# An antibody Fv against a TetR C-terminal domain

Our target was a protein containing a Firmicutes-type C-terminal domain of the TetR transcriptional regulators.

Target sequence: MFSERYVDRMISYHAGIFRSLIAGGEIRDEDPDTLAWMYVSPVITLLSVCDRQPEREAESLEKLDAHVKLFFRTFNIERGEK

The site lay along the helix spanning target residues 8 to 24, the following loop and the start of the next helix. The binder was an antibody Fv, with a heavy chain (HC) and a light chain (LC).

Starting design: VH: QVQLQESGPGLVKPSETLSLTCTVSGFSVSDYLWHWVRQAPGKGLEWLGVIRSGGGTRYNTPFTSRLTISVDTSKNQFSLKLSSVTAADTAVYYCAREYAGSFDHWGQGTLVTVSS VL: EIVLTQSPDFQSVTPKEKVTITCRASQSIYRYLHWYQQKPDQSPKLLIKHADELESGIPSRFSGSGSGTDFTLTINSLEAEDAATYYCQQTRGVRITFGQGTKLEIK

This is the structural model for those sequences.
């Protein structure tokens, strides 16, 4: 579905965003490349589902929303958290 | 038209504080990562540090005790202060924007000389 | 700290020749390697991002390759205006380092 170069560019872009968030103290200090792969891969999959089966768009949007929320809930730095 | 421009005194006395400002036009300083990089005469590029709007900063290790980078969103500017300067701090100072992991816009640079 | 070592430090080249410049990282930086050109008395200019992505507006005679620790910038048929110093830069983590630079001069 998506070319390797498209995926590589999406990963590099998001790794840059995660570098920014780590530098600003917003998310945990993890490897930005790993964070980018963890964030982007479900998005690519859900977009592929929508492209092959347009009738599943509402389901895919729900899953995307859940993914984004879970990701940042997992990696956000929270005050007072040990 | 996108532009970054460094400004500040070109001459600073030893032991004093070097202070520079980068004025950003065409982009909001609130949106990207903003860097300071310097280059001593005849030498290579040295990264100093980065700021994200909201005040998060990271400094290159040799500068952690002397360097402060700050942002003023109302003026669309970010700034550098380097304390206790010596002749070794003589350099051209650049500001730069990071977008998606690379520095795609640079100021034209300003020479700062540390001399009595 | 991730150290970037460029080779050669200096090269005198003839127009129309193919030129290669290398950058070696002290540990893996995946594809987070970028190339800049700096002409005398000018600021650096982005040429290649993420090892092999040509920046918009940069002539196609410039190309990049590599991943991990070994990277190459290639100028395919050198032109006179390409006389400059070239720097590699890594952005794998928040800390940024540059290579020491490679100066190209025209014979």
């Amino acid at each position: 579905m998506f070319s390797e170069r498209y995926v590589d560019r999406m990963i590099s872009y998001h790794a840059g965003i995660f570098r920014s968030l780590i530098a600003g103290g917003e998310i945990r200090d993890e490897d930005p490349d790993t964070l980018a792969w963890m964030y982007v891969s479900p998005v690519i999959t859900l977009l592929s589902v929508c492209d092959r089966q347009p009738e599943r768009e509402a389901e895919s949007l729900e899953k995307l929303d859940a993914h984004v929320k879970l990701f940042f809930r997992t990696f956000n730095i929270e005050r007072g958290e040990k | 038209q996108v532009q970054l421009q460094e400004s500040g005194p070109g001459l600073v006395k030893p032991s004093e504080t070097l202070s520079l400002t980068c004025t950003v036009s065409g982009f909001s300083v609130s949106d990207y990562l903003w860097h300071w990089v310097r280059q001593a005469p005849g030498k290579g590029l040295e990264w100093l540090g980065v700021i994200r709007s909201g005040g998060g900063t990271r400094y290159n290790t040799p500068f952690t005790s002397r360097l402060t980078i700050s942002v003023d969103t109302s003026k669309n500017q970010f700034s550098l202060k380097l304390s206790s300067v010596t002749a070794a701090d003589t350099a051209v100072y650049y500001c730069a924007r990071e977008y998606a992991g690379s520095f795609d816009h640079w100021g034209q640079g300003t020479l700062v000389t540390v001399s009595s | 700290e991730i150290v970037l070592t460029q080779s050669p430090d200096f090269q005198s080249v003839t127009p129309k020749e193919k030129v290669t410049i290398t950058c070696r990282a002290s540990q893996s930086i995946y594809r987070y390697l970028h190339w800049y050109q700096q002409k005398p008395d000018q600021s650096p200019k982005l040429l290649i991002k993420h090892a092999d992505e040509l920046e918009s507006g940069i002539p196609s005679r410039f190309s990049g390759s590599g991943s991990g620790t070994d990277f190459t910038l290639t100028i395919n048929s050198l032109e006179a205006e390409d006389a400059a110093t070239y720097y590699c830069q890594q952005t794998r983590g928040v800390r940024i380092t540059f290579g020491q630079g490679t100066k190209l001069e025209i014979k």

I label binder residues HC or LC, numbered sequentially along each chain. Every structure and binding effect here was inferred by computation, and none was measured. Each variant was built on, and compared with, the best design so far, which I call the working design.

## The CDR3 loops

We began with LC R92W/V94E, in CDR-L3. The starting design could not be placed reliably on the target, so the old residues had no known partners. The predicted outcome for binding was a decline. The variant could not be placed either, leaving no contacts to explain the result.

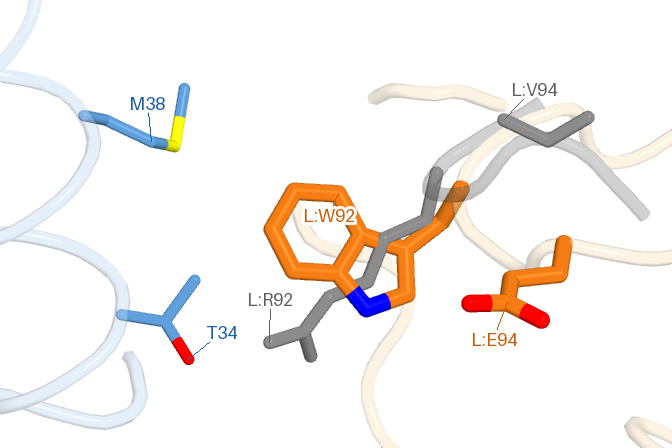
LC R92W/V94E near target T34 and M38, with the old binder laid onto the new pose, old side chains in gray, new ones in orange and target residues in blue. Here and below, any dashes link polar atoms that lie close in one sampled model; only those that persist from model to model count as bonds in the text.

Next came HC A100L, at a CDR-H3 alanine whose contacts were likewise unknown. With this substitution, the target was expected to be held more tightly. A credible pose emerged, with the leucine against target Y13, probably because the longer hydrophobic side chain reached a ring that alanine could not. This became the working design.

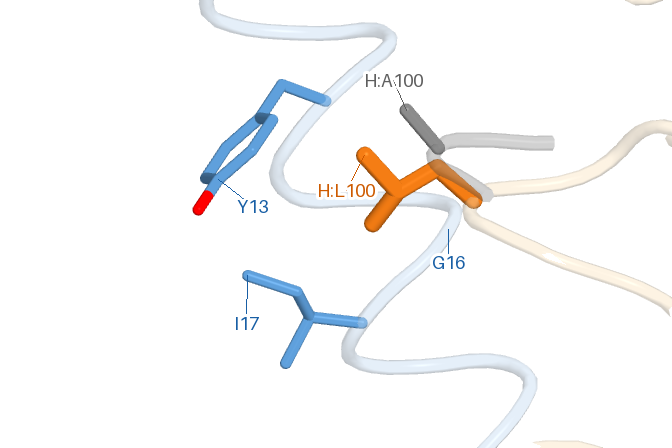
HC A100L beside target Y13, G16 and I17.

## Around the helix and its neighboring loop

HC E98D/LC Y32S shortened two side chains. The glutamate had formed a salt bridge with target R19, while the CDR-L1 tyrosine had rested on target S12, A15 and D33, hydrogen bonding to D33. As I read the prediction, this was a large loss for binding. No dependable pose remained. A weaker salt bridge or the missing ring could have been responsible.

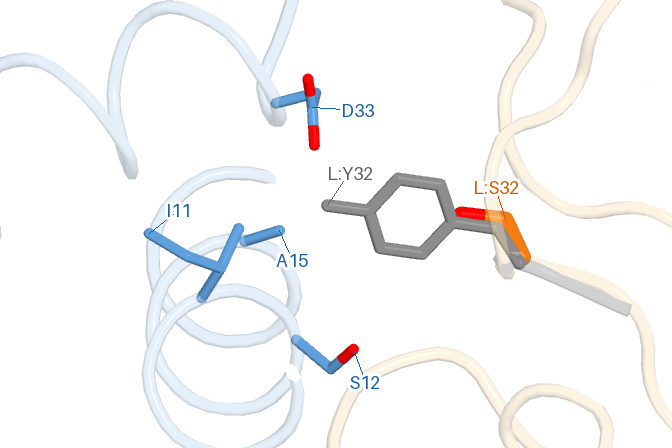
LC Y32S laid onto the earlier design's pose, with target I11, S12, A15 and D33.

In HC G56D/LC R31N, the CDR-H2 glycine had grazed target A23 and G24, and the CDR-L1 arginine had touched target D8 while sitting near the like charge of target R5. When it came to this pair, predicted binding got much worse. The pose became uncertain. Perhaps aspartate crowded the helix end, or the D8 contact mattered, but neither substitution was tested alone.

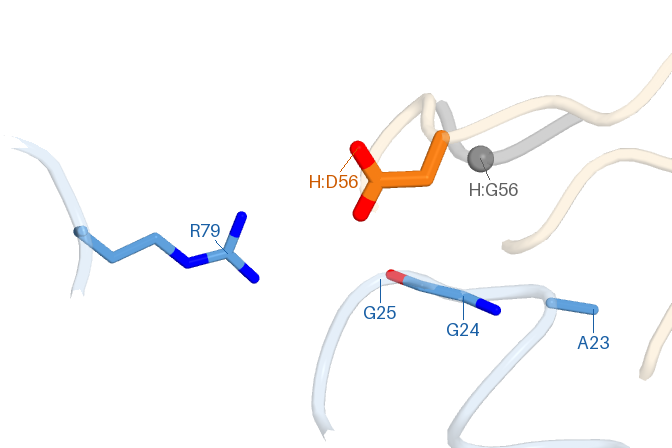
HC G56D near target A23, G24, G25 and R79.

A single change was then made in CDR-H2: HC R52L. The arginine had lain against target S20 and G24, hydrogen bonded to the S20 backbone and formed a salt bridge with target E26. The computed outcome for binding was a steep decline. The Fv lost its defined placement, plausibly because leucine offered neither a positive charge nor a side-chain hydrogen bond donor.

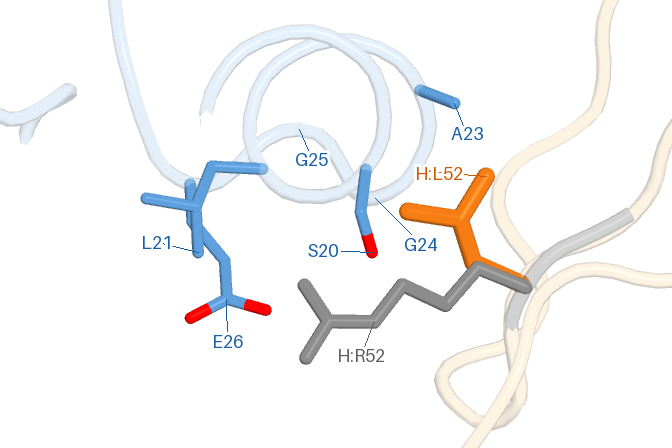
HC R52L laid onto the earlier design's pose, with target S20, L21, A23, G24 and E26.

HC R58S/LC V94I replaced a CDR-H2 arginine paired with target D29 and a valine resting on target I22. Had the pair been adopted, the target would have been held more weakly, according to the prediction. With no trustworthy pose, I could not tell whether the smaller serine or the bulkier isoleucine was the cause.

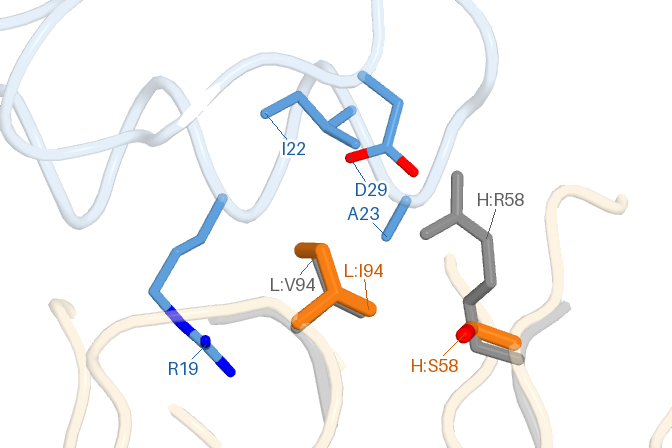
HC R58S/LC V94I with target R19, I22, A23 and D29.

## The CDR2 loops

LC E53D shortened a CDR-L2 glutamate that had made a salt bridge with target R9. The way I saw it, this was close to a non-event for predicted binding. Aspartate kept no lasting contact, suggesting that the bridge had been worth little, as is common for ion pairs exposed to water. The working design kept its glutamate.

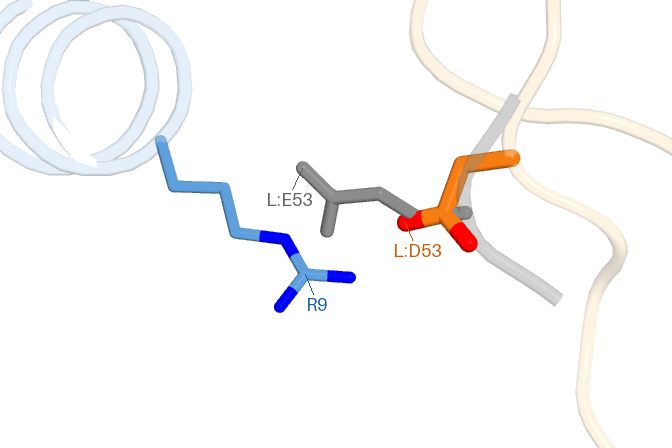
LC E53D beside target R9.

HC R52K/G54N changed the arginine that engaged target S20, G24 and E26, along with a glycine that had no regular partner. Here, modelled binding to the target got much better, and both substitutions were carried forward.

Lysine preserved the arginine's contacts and added a hydrogen bond to target S20, while asparagine settled against target G24 and hydrogen bonded to its backbone. Elsewhere, HC L100 gained contact with target G16, and LC R31 no longer sat close to target R5. The end of a helix exposes carbonyl oxygens, which may have suited these donors, though the credit belonged to the pair.

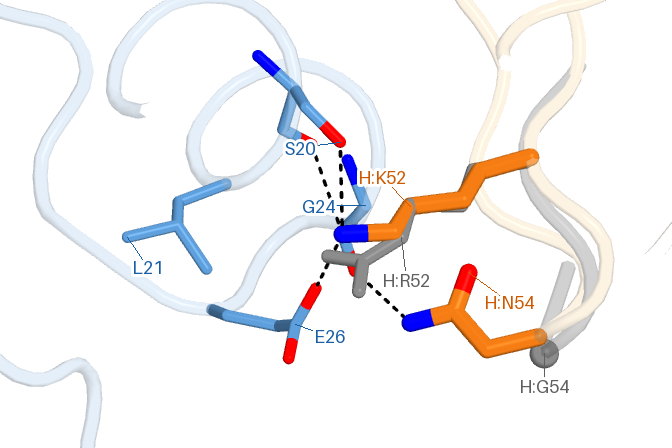
HC R52K/G54N with target S20, L21, G24 and E26.

Two changes followed: HC K52L/E98D, at residues that had formed salt bridges with target E26 and R19, respectively. The predicted outcome for binding was a sharp decline. The pose was no longer reliable. Leucine at HC 52 had already been costly alone, so the aspartate's share remained unclear.

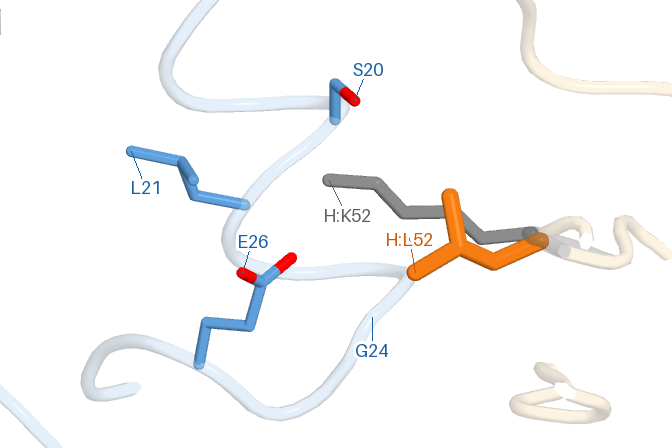
HC K52L laid onto the earlier design's pose, with target S20, L21, G24 and E26.

## The helix face

In HC V29I/LC V94L, the CDR-H1 valine had made no consistent target contact, whereas the CDR-L3 valine had leaned on target R19 and I22. With this pair, the target was predicted to be held more tightly, and the variant became the working design. Leucine kept both contacts and also reached target A23, while HC I29 still had no steady partner. Broader packing seemed the likelier explanation, but an indirect effect of the isoleucine was possible.

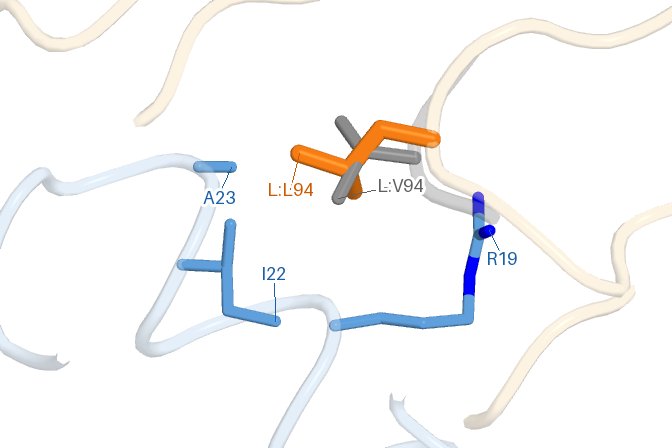
LC V94L beside target R19, I22 and A23.

HC L33F/LC H50N altered a CDR-H1 leucine lying against target S20 and A23 and a CDR-L2 histidine touching target S12. To my eye, the computed result was a major loss for binding. No clear pose survived. The phenyl ring may have been too bulky, or asparagine may have covered the serine less well.

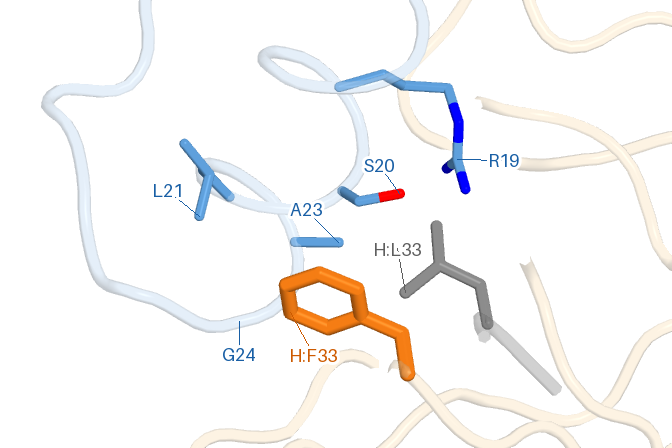
HC L33F with target R19, S20, L21, A23 and G24.

HC R58W revisited the arginine paired with target D29. When it came to this substitution, predicted binding stayed about where it was. Tryptophan spread over target I22, A23 and D29, so new packing apparently made up for the lost salt bridge. The working design retained arginine.

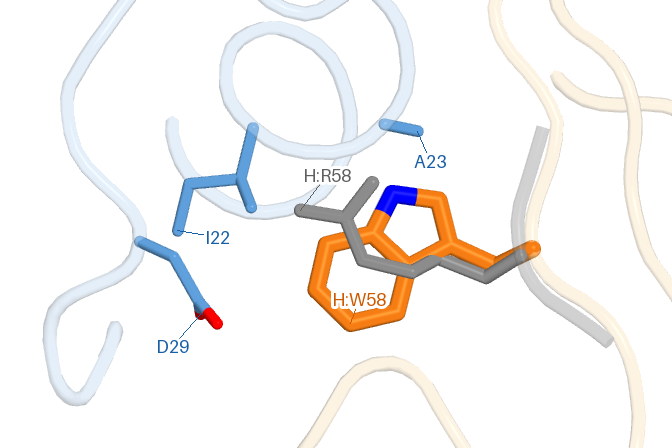
HC R58W beside target I22, A23 and D29.

HC K52T/LC T91Q replaced the lysine engaging target S20, G24 and E26, and a CDR-L3 threonine whose backbone hydrogen bonded to target R19. The modelled outcome for binding was a severe decline. Glutamine kept the backbone bond and added packing against R19. HC T52, however, only rested on target A23 and G24, and HC L33 lost touch with A23. I suspected the loss of lysine's polar contacts, although glutamine was never tested separately.

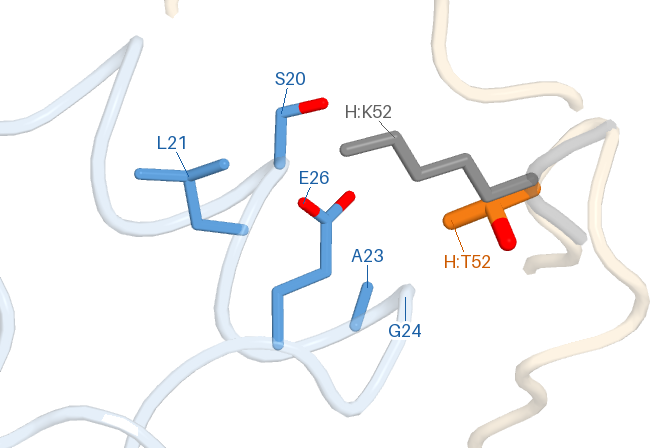
HC K52T with target S20, L21, A23, G24 and E26.

## The middle turns of the helix

HC L100D/LC T91S changed the leucine on target Y13 and G16, together with that same threonine at target R19. Had it been adopted, the expected hold on the target would have been weaker. Serine preserved the backbone bond, but aspartate merely brushed target S12, Y13 and G16. A short, charged side chain was probably a poor match for this patch.

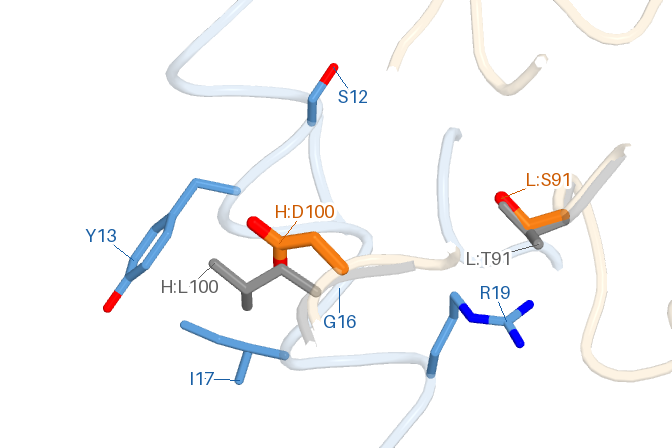
HC L100D/LC T91S with target S12, Y13, G16, I17 and R19.

HC L100G/LC L94G removed two leucine side chains, the first from target Y13 and G16, the second from target R19, I22 and A23. I read this as a heavy loss for predicted binding. Neither glycine held a stable contact. Lost hydrophobic packing was the likely cause, perhaps compounded by more flexible loops.

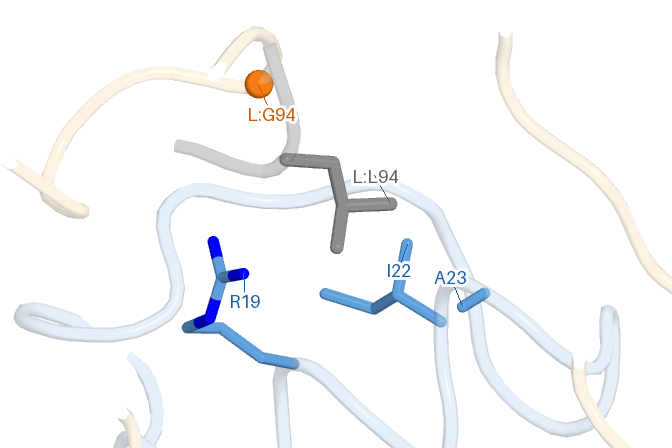
LC L94G near target R19, I22 and A23.

HC L33S exchanged only the leucine that sat against target S20 and A23. With this substitution, computed binding got far worse. The Fv could no longer be positioned with confidence, which suggested that a small polar side chain could not replace leucine's fit against the helix.

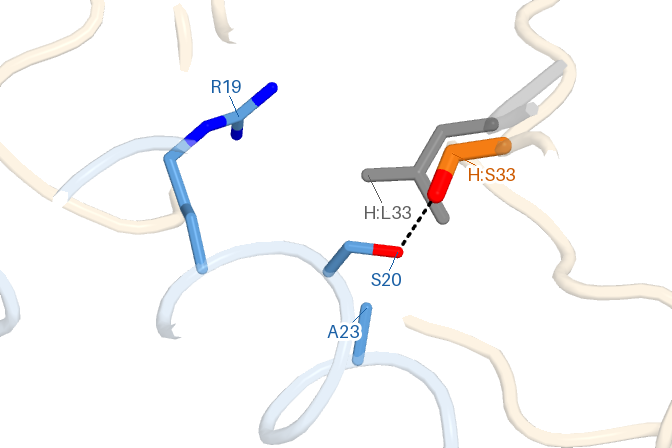
HC L33S beside target R19, S20 and A23.

A lone change was made to the binder: LC T91S, at the threonine bonded through its backbone to target R19. The predicted outcome for binding was essentially no change, and threonine stayed. The bond persisted, presumably because it did not depend on the side chain. This also pointed to HC L100D as the cause of the decline when the two were combined.

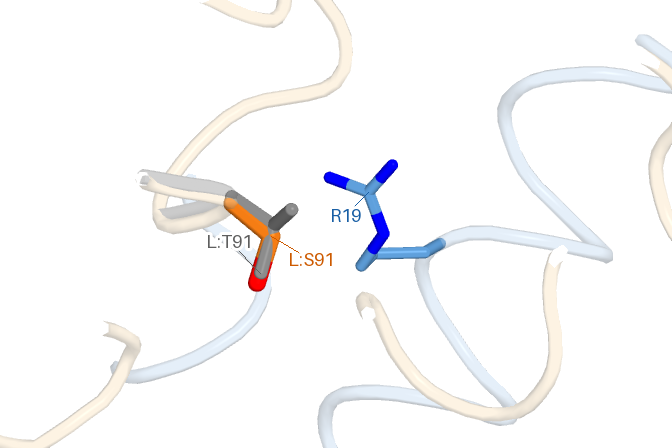
LC T91S beside target R19.

## The whole interface

The best design overall carried HC V29I/R52K/G54N/A100L and LC V94L. It was predicted to bind far better than the start, with a confidently modelled interface.

Final design: VH: QVQLQESGPGLVKPSETLSLTCTVSGFSISDYLWHWVRQAPGKGLEWLGVIKSNGGTRYNTPFTSRLTISVDTSKNQFSLKLSSVTAADTAVYYCAREYLGSFDHWGQGTLVTVSS VL: EIVLTQSPDFQSVTPKEKVTITCRASQSIYRYLHWYQQKPDQSPKLLIKHADELESGIPSRFSGSGSGTDFTLTINSLEAEDAATYYCQQTRGLRITFGQGTKLEIK

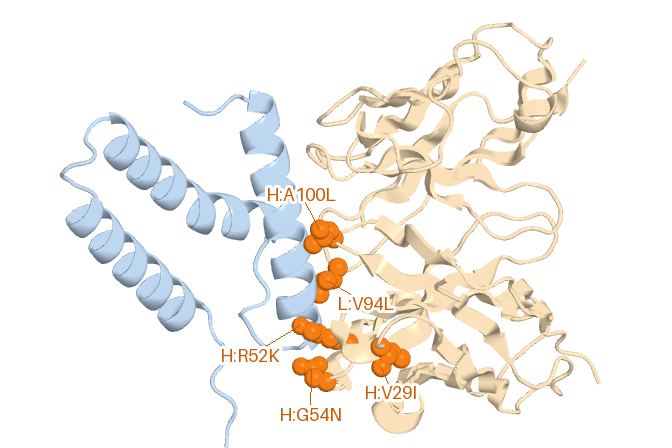
The final complex, with the target in pale blue, the binder in pale orange and side chains that differ from the start as orange spheres.

So what did this target want? At the helix end, the predictions favored a long, positive hydrogen bond donor at HC 52, reaching target S20 and E26. The best version was lysine, accompanied by HC N54 against target G24. Along the helix they favored leucines: HC L100 on target Y13 and G16, HC L33 on target S20 and A23 and, judging from paired substitutions, LC L94 on target R19, I22 and A23.

The modelled interface also kept HC E98 paired with target R19, LC R92 paired with target D31, and LC Y32 over target S12, A15 and D33, though their individual worth was never isolated. There was more latitude elsewhere, as HC 58 tolerated tryptophan, LC 53 aspartate and LC 91 serine.

The predictions argued most clearly against losing the charge and hydrogen bonds at HC 52, putting a tiny or acidic residue at HC 100, or shrinking HC 33 to serine. They favored aliphatic packing along the helix, with polar partners at its end.